The target is a DUF2141 domain-containing protein from Oxalobacteraceae. Its site is a patch of β-strands bordered by loops, and the binder is a helical miniprotein of 93 residues. Every structure and binding effect here is computed, not measured.

Target sequence: MKSLPTMALLGALLVSGAASAATLQVKIDGVASNKGKLRVAVCDQSSFLKKCAIGAMAPARTGSVTVEVPDVPAGDWAVMAYHDENDNQKMDRNEMGIPSEGYGFSHNASAKFGPPQFKQATVTVGASAVTVPVTLKY

Starting binder: QYDKNQLYMRLKSGENPPFDGKYDEEDYENFNLWFKYMLDLLKDEEDRKELKKLKKKMYKLIKKLEKNPSEEIKEEAKELKKEIVDFVIERLQ

Folding the sequences together gives this model.
Amino acid sequence: MKSLPTMALLGALLVSGAASAATLQVKIDGVASNKGKLRVAVCDQSSFLKKCAIGAMAPARTGSVTVEVPDVPAGDWAVMAYHDENDNQKMDRNEMGIPSEGYGFSHNASAKFGPPQFKQATVTVGASAVTVPVTLKY
Amino acid sequence: QYDKNQLYMRLKSGENPPFDGKYDEEDYENFNLWFKYMLDLLKDEEDRKELKKLKKKMYKLIKKLEKNPSEEIKEEAKELKKEIVDFVIERLQ
């Protein structure tokens, strides 16, 4: 009778090395109207001023809206949100000179000229869901 | 190919206060970086030359703002910013 017990040493094996992805919960504050849609772009450093492959949208509601962005790979990302009030995927001014679109970046990053630097808006995504607050400015 | 809407929003962005005339070295670095990003989007040499002229024009305006941050000069700078961003976006191929 030789039932040799084989190692029970594998009980603590952490198999978390798979390419992980997480859901970003983009909490958009300062939404000025219920017109059109909120659009979110999630950009890595190389796409930050080009086409970002990851995005999401939701109906606009005055106040605060959370937009979920599923399946964001682990890594460093910048998040931008904007309010497409006329649902044309293009930001326009109103005829009265009122800004027609609100926009914002993760960490409420800003610069006086053009976009913030990628690192100022960086959100590190791991295996767990991340909440990313963005406040729109019109 | 570019997603023009996403790019428009990034290039147009710029935090308040717009054109307040209070610029440090980091602000000037961002100014140069902003134009570098826009120049890298343009392939046509005549378009790149025109954008460089617009950069010089904007630089003169922000220098005027440092000396005299009048509302008239601020509005001129805001209109030029819009012109610059529109110029770049319309010429993405």

Initially, binder helix 1 lies across target M80, Y82 and Y103, while the following loop and helix 2 meet target K112 and F113. Each variant edits the incumbent, the best binder so far. Edited residues belong to the binder, and the residues they touch belong to the target.

## Variant 1

Q: K12 in helix 1 grazes target Y103. In helix 2, D27 touches target K112, while N30 meets A111 and hydrogen-bonds to Q117. Does binding get worse or better with K12→Q/D27→H/N30→G?

A: Most likely neither, so the incumbent stays. Histidine keeps the K112 contact, but glycine gives up the Q117 bond. Binder E15 gains a salt bridge to target K112 as binder D20 loses one, so the changes may cancel.

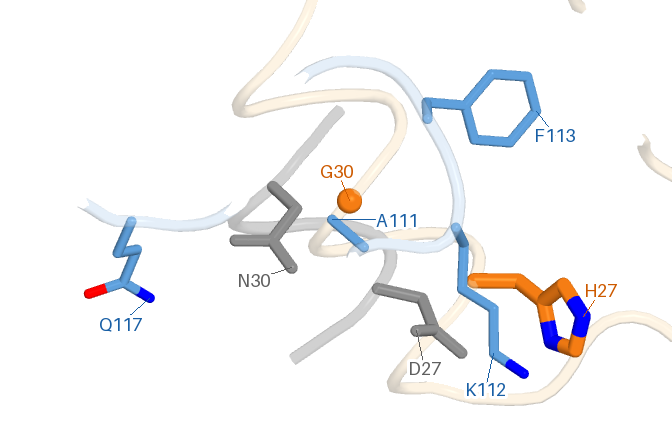
D27→H/N30→G near target A111, K112, F113 and Q117, with old side chains gray, new ones orange and target residues blue. Here and below, any dashes link polar atoms that lie close in one sampled model; a bond that most other predictions lack is treated as absent in the text.

## Variant 2

Q: L11 grazes target G114 and P115, K12 grazes Y103, and loop residue D20 forms a salt bridge with K112. How does L11→K/K12→L/D20→R affect the favourability of binding?

A: It is predicted to fall sharply, and no reliable pose emerges. Arginine may repel the target lysine that aspartate attracted.

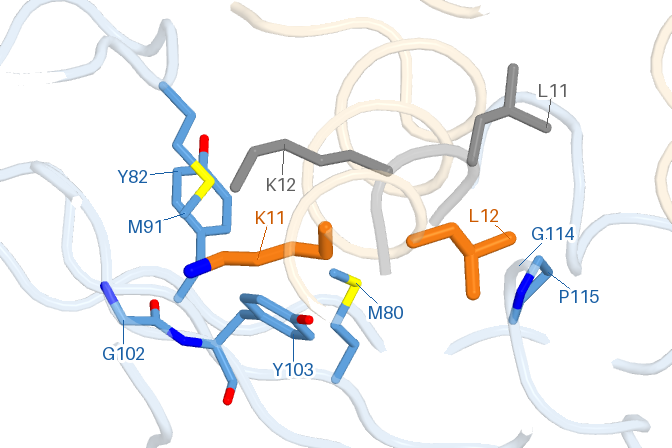
L11→K/K12→L laid onto the earlier pose, near target Y103, G114 and P115.

## Variant 3

Q: Y2, in the opening loop, touches target K50. In helix 1, N5 meets target Q89 and K90, and M9 meets Y82, M91 and Y103. How does Y2→H/N5→R/M9→F stack up against the incumbent?

A: Behind it, by prediction. Histidine bonds to target R39 and arginine pairs with D84, but phenylalanine, now against Y82 and E101, leaves M91 and Y103. The polar gains may not repay the lost packing.

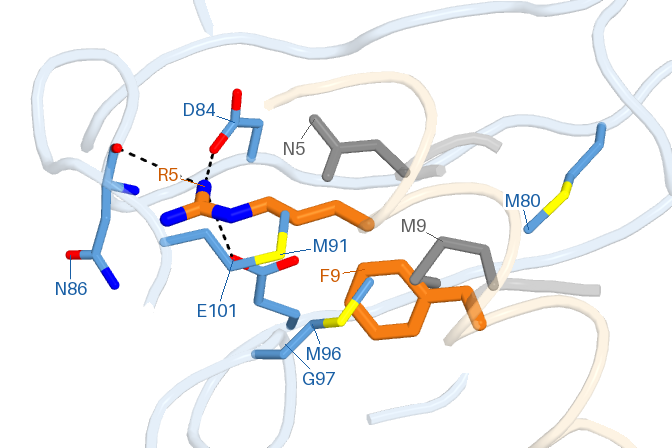
N5→R/M9→F near target D84, M91 and E101.

## Variant 4

Q: L7 grazes target L49, and R10 lies against L49, M80 and F105 while bonding to the K50 backbone. Loop residue F19 touches target F113, and E26 in helix 2 grazes Q120. Is binding lost with L7→P/R10→W/F19→K/E26→R?

A: Yes, predicted binding declines steeply, with no trustworthy pose. Proline may disrupt helix 1, and lysine is a poor substitute for an aromatic partner to F113.

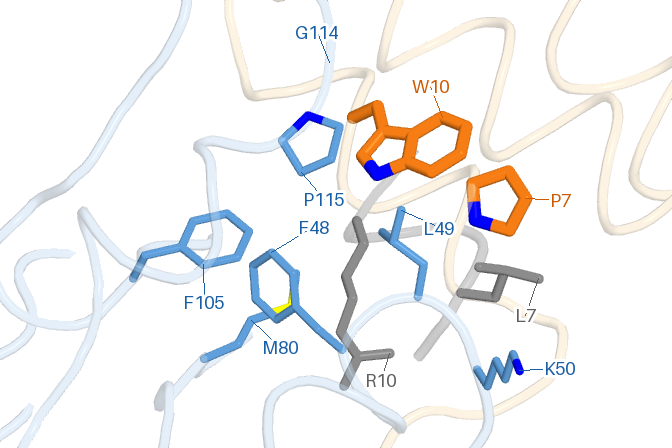
R10→W/L7→P laid onto the earlier pose, near target L49, K50, M80 and F105.

## Variant 5

Q: E15 in helix 1 shares a backbone hydrogen bond with target A111, while loop residues P17 and P18 make no lasting contact. In which direction does E15→Y/P17→A/P18→K push binding?

A: Upward, in the prediction, and this becomes the incumbent. The pose shifts, with tyrosine against target I98 and P99. Lysine makes a backbone bond to K112, despite the like charge of K137 nearby. Removing the prolines frees backbone NH groups and may let the loop fit better.

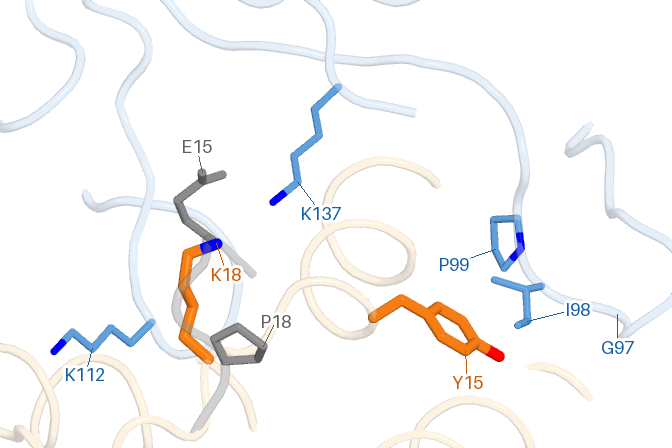
E15→Y/P18→K near target I98, P99, K112 and K137, with the old binder laid onto the new pose.

## Variant 6

Q: In helix 1, Q6 touches target L49 and K50, R10 bonds to the L49 backbone, and S13 meets Y103, G114 and P115. K36 in helix 2 has no regular partner. Would Q6→M/R10→T/S13→A/K36→E make the binder better?

A: Probably, yes, and all these edits carry forward. Methionine additionally reaches target M80, threonine rests on P115, and alanine keeps serine's neighbours. Less polar side chains plausibly suit this hydrophobic patch. Position 36 stays out of contact.

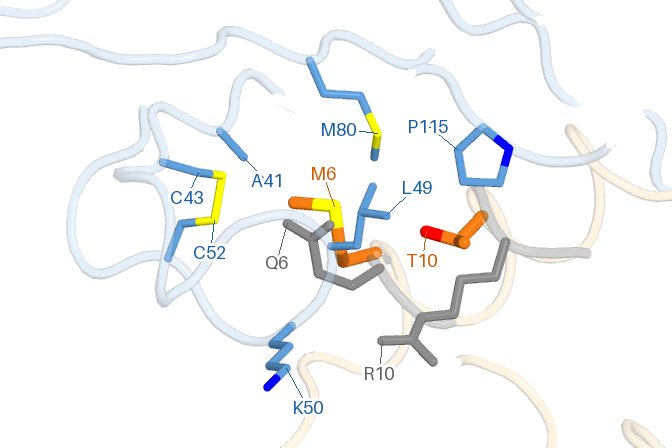
Q6→M/R10→T near target L49, K50, M80 and P115.

## Variant 7

Q: W34 in helix 2 lies against target F113 and G114, and I89 in helix 4 touches R93. Does binding get worse or better with W34→F/I89→F?

A: Better, most likely, giving a new incumbent. F34 covers target G114 and P115, F89 reaches P99, and binder E29 gains a salt bridge to target K119. Both rings may benefit from a proline's nonpolar face.

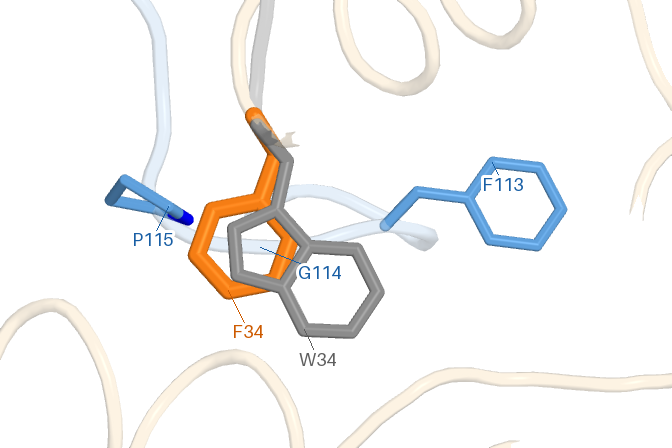
W34→F near target F113, G114 and P115.

## Variant 8

Q: A13 sits against target G114 and P115, N16 in helix 1 bonds to Y103, and A17 grazes K112 and F113. How does A13→E/N16→D/A17→H affect the favourability of binding?

A: The computed favourability goes down. Both acids pair with target K137, glutamate bonds to Y103, and histidine engages F113 and G114. Burying a charge beside target F105 and P115 may cost more than these contacts return.

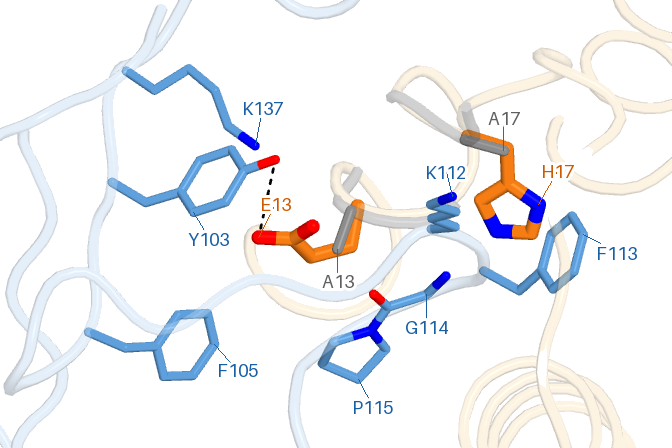
A13→E/A17→H near target Y103, F105, F113, P115 and K137.

## Variant 9

Q: F19 touches target F113, F34 covers G114 and P115, and F89 meets P99. Y37 in helix 2 rests on target L49 and bonds to its backbone. How does F19→L/F34→L/Y37→F/F89→Y compare with the incumbent?

A: It is predicted to trail. The leucines loosen the hold on target F113 and P115, F37 lacks the hydroxyl that bonded to L49, and Y89 moves to R93. Thinner packing is the likely cost.

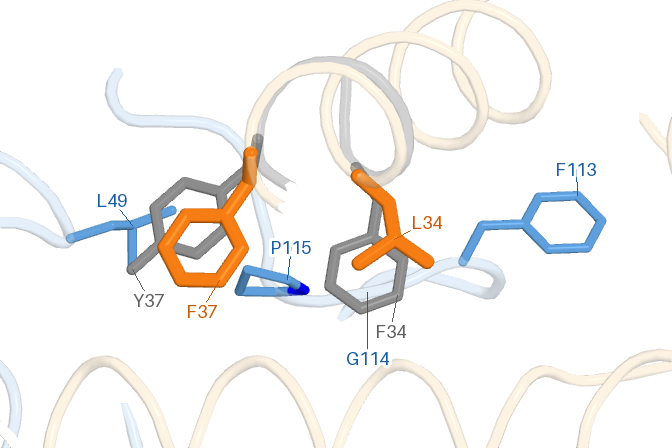
F34→L/Y37→F near target L49, F113, G114 and P115.

## Variant 10

Q: M9 lies on target M80, Y82 and Y103, loop residue K22 bonds to K112 through its backbone, and F89 touches P99. Is binding lost with M9→Y/K22→D/F89→V?

A: No, a gain is predicted, and this variant takes over. Tyrosine keeps methionine's partners and adds hydrogen bonds to target E101 and the H83 backbone, suggesting a hydrophobic pocket with a polar edge. Aspartate retains the K112 bond and may suit its charge. Valine nestles against target M91, D92, R93 and M96.

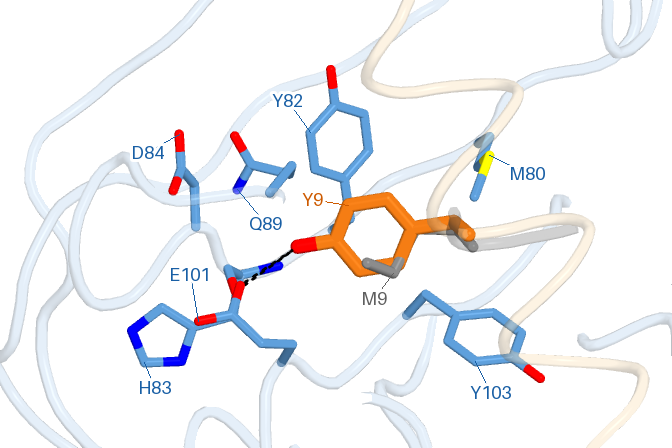
M9→Y near target M80, Y82, H83, E101 and Y103.

## Variant 11

Q: L7 now touches target M91, Y9 bonds to H83 and E101, and L33 in helix 2 meets Q117. In which direction does L7→G/Y9→L/L33→Y push binding?

A: Downward, as modelled. Y33 adds target L49, but glycine loses M91 and may loosen the helix. L9 still meets target M80 and Y82 but cannot supply tyrosine's hydrogen bonds.

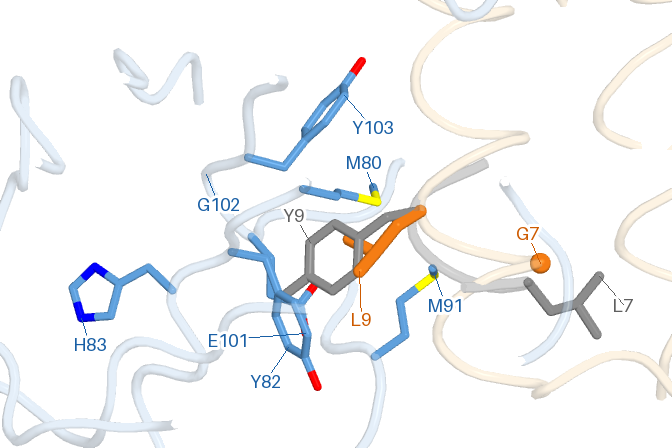
Y9→L/L7→G near target M80, Y82, H83, M91 and E101.

## Variant 12

Q: D3, in the opening loop, touches target K51 and shares a backbone bond with K50. L7 touches target M91, as does the terminal Q93, which also bonds to its backbone. Would D3→E/L7→N/Q93→R make the binder better?

A: Probably not; the prediction is much worse. Glutamate and asparagine only graze the target, and arginine has no lasting partner. Releasing both target K50 and M91 may unseat the start of helix 1.

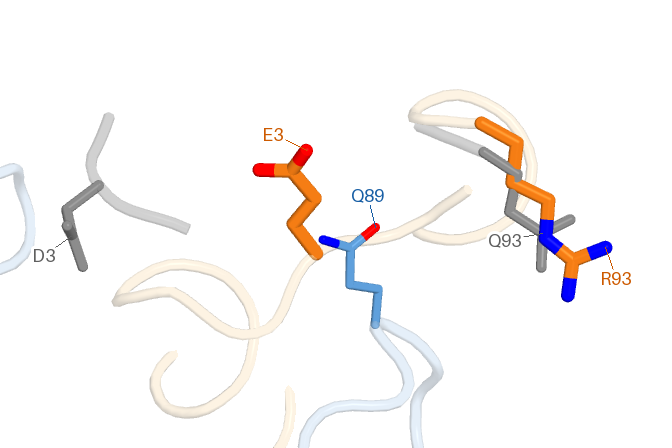
D3→E/Q93→R near target Q89, with the old binder laid onto the new pose.

## Variant 13

Q: Y9 spans target M80, Y82 and Y103, L11 touches M91, and A17 grazes K112 and F113. Does binding get worse or better with Y9→H/L11→T/A17→E?

A: Far worse, most likely. The pose shifts. Histidine keeps target Y82 and the E101 bond but misses M80 and Y103, threonine leaves M91, and glutamate touches K112. Smaller, more polar residues at 9 and 11 probably underfill the hydrophobic surface.

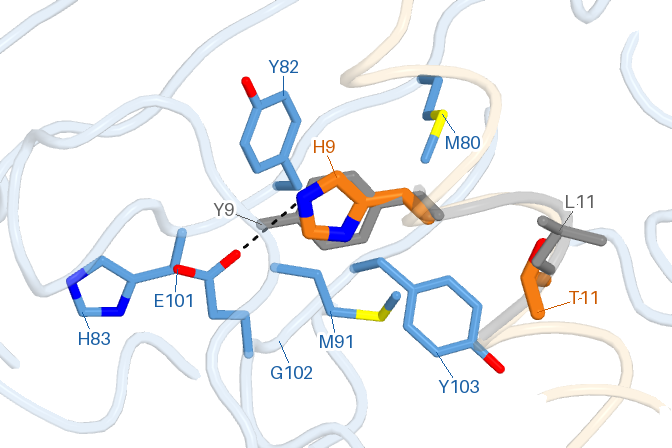
Y9→H/L11→T near target M80, Y82, M91, E101 and Y103.

## Variant 14

Q: Y9 bonds to target H83 and E101, and E90 in helix 4 forms a salt bridge with R93. How does Y9→M/E90→Q affect the favourability of binding?

A: It is expected to drop. Methionine preserves much of the packing without the hydrogen bonds, and neutral glutamine lets go of target R93. Either loss could be responsible.

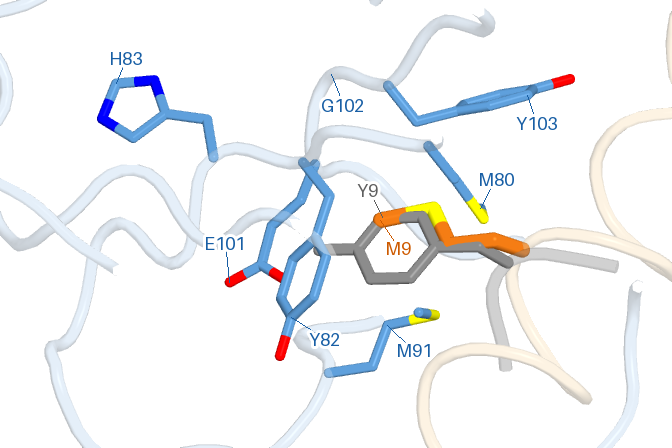
Y9→M near target M80, Y82, H83, E101 and Y103.

## Variant 15

Q: Y2 touches target K50, E26 bonds to Q120, and F34 covers G114 and P115. How does Y2→W/E26→A/F34→L stack up against the incumbent?

A: Far behind, by prediction. Tryptophan only brushes target L49, alanine loses Q120, and leucine again misses P115. Binder D3 also loses its bond to target K50, so several weakened contacts may add up.

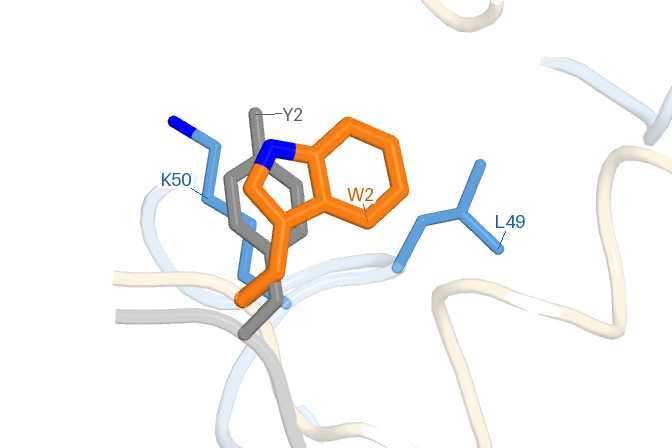
Y2→W near target L49 and K50.

## Variant 16

Q: A13 meets target Y103, G114 and P115, and A17 grazes K112 and F113. Loop residue Y23 touches both of those, and F31 in helix 2 touches F113. Is binding lost with A13→G/A17→I/Y23→F/F31→W?

A: Yes, a large decline is predicted, with a shifted pose. Isoleucine and tryptophan touch target F113, but F23 leaves it. Glycine bonds to Y103 through its backbone but loses alanine's packing, perhaps leaving a gap.

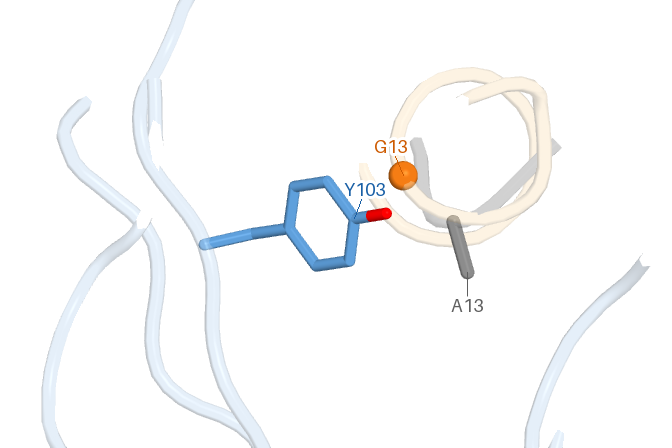
A13→G near target Y103, with the old binder laid onto the new pose.

## Variant 17

Q: N5 bonds to target Y82, K12 bonds to the backbones of M96, I98 and S100, and A13 meets Y103, G114 and P115. D86 in helix 4 pairs with target R93. In which direction does N5→F/K12→Y/A13→V/D86→E push binding?

A: Steeply downward, as computed. F5 touches target Y82 without bonding, Y12 moves to R93, V13 keeps only Y103, and E86 loses its salt bridge. Tyrosine probably cannot replace an ammonium group among backbone carbonyls, and valine may crowd its site.

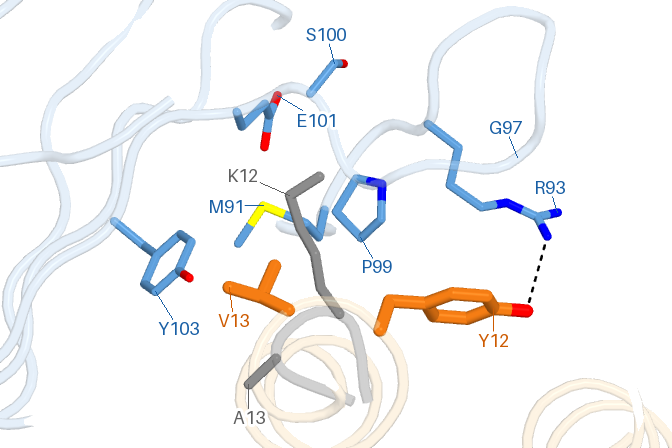
K12→Y/A13→V near target R93, S100, E101 and Y103.

## Variant 18

Q: Y9 occupies the pocket between target M80, Y82 and Y103, D27 touches K112 and F113, and Q93 bonds to the M91 backbone. Would Y9→R/D27→L/Q93→R make the binder better?

A: Probably not; predicted binding is much weaker, and the pose shifts. R9 forms a salt bridge with target E101 but loses H83 and Y103, leucine leaves K112, and the terminal arginine moves to M96. A charge apparently does not replace the ring's fit.

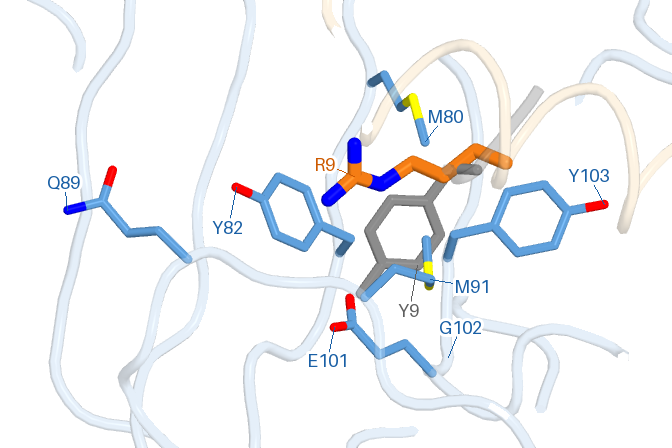
Y9→R near target M80, Y82, M91, E101 and Y103.

## What the target wants

The best design is variant 10, which also carries the edits of variants 5, 6 and 7, with valine finally at 89. It has a confidently modelled interface and is predicted to bind far better than the start.

Final binder: QYDKNMLYYTLKAGYNAKFDGDYDEEDYENFNLFFEYMLDLLKDEEDRKELKKLKKKMYKLIKKLEKNPSEEIKEEAKELKKEIVDFVVERLQ

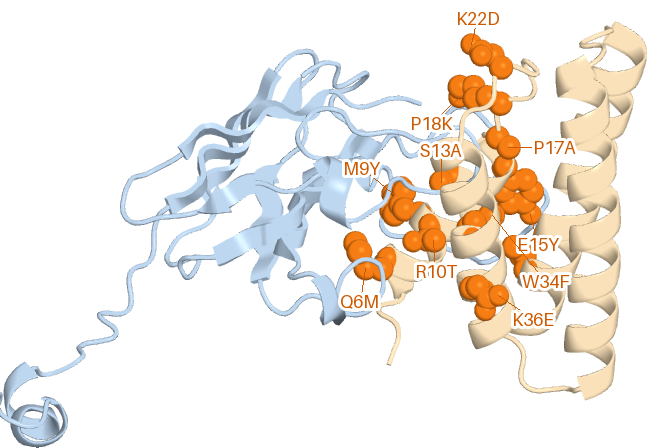
The final complex, with the target pale blue, the binder pale orange and side chains that differ from the start as orange spheres.

Because edits always came in groups, the preferences at single positions are inferences. In binder helix 1, the predictions favor tyrosine at 9, combining packing on target M80, Y82 and Y103 with hydrogen bonds to H83 and E101. Around it they favor methionine at 6, leucines at 7 and 11 against target M91, lysine at 12 for backbone carbonyls, and alanine at 13 beside G114 and P115.

Beyond that helix, they favor binder aromatics at 19, 23 and 31 around target F113, phenylalanine at 34 on P115, and tyrosine at 37 for L49. Valine suits 89, with acids at 86 and 90 facing target R93 and at 20 facing K112.

The predictions argue against proline or glycine within helix 1, bulk or charge at 13, leucine at 34, and trading snug packing for an extra salt bridge.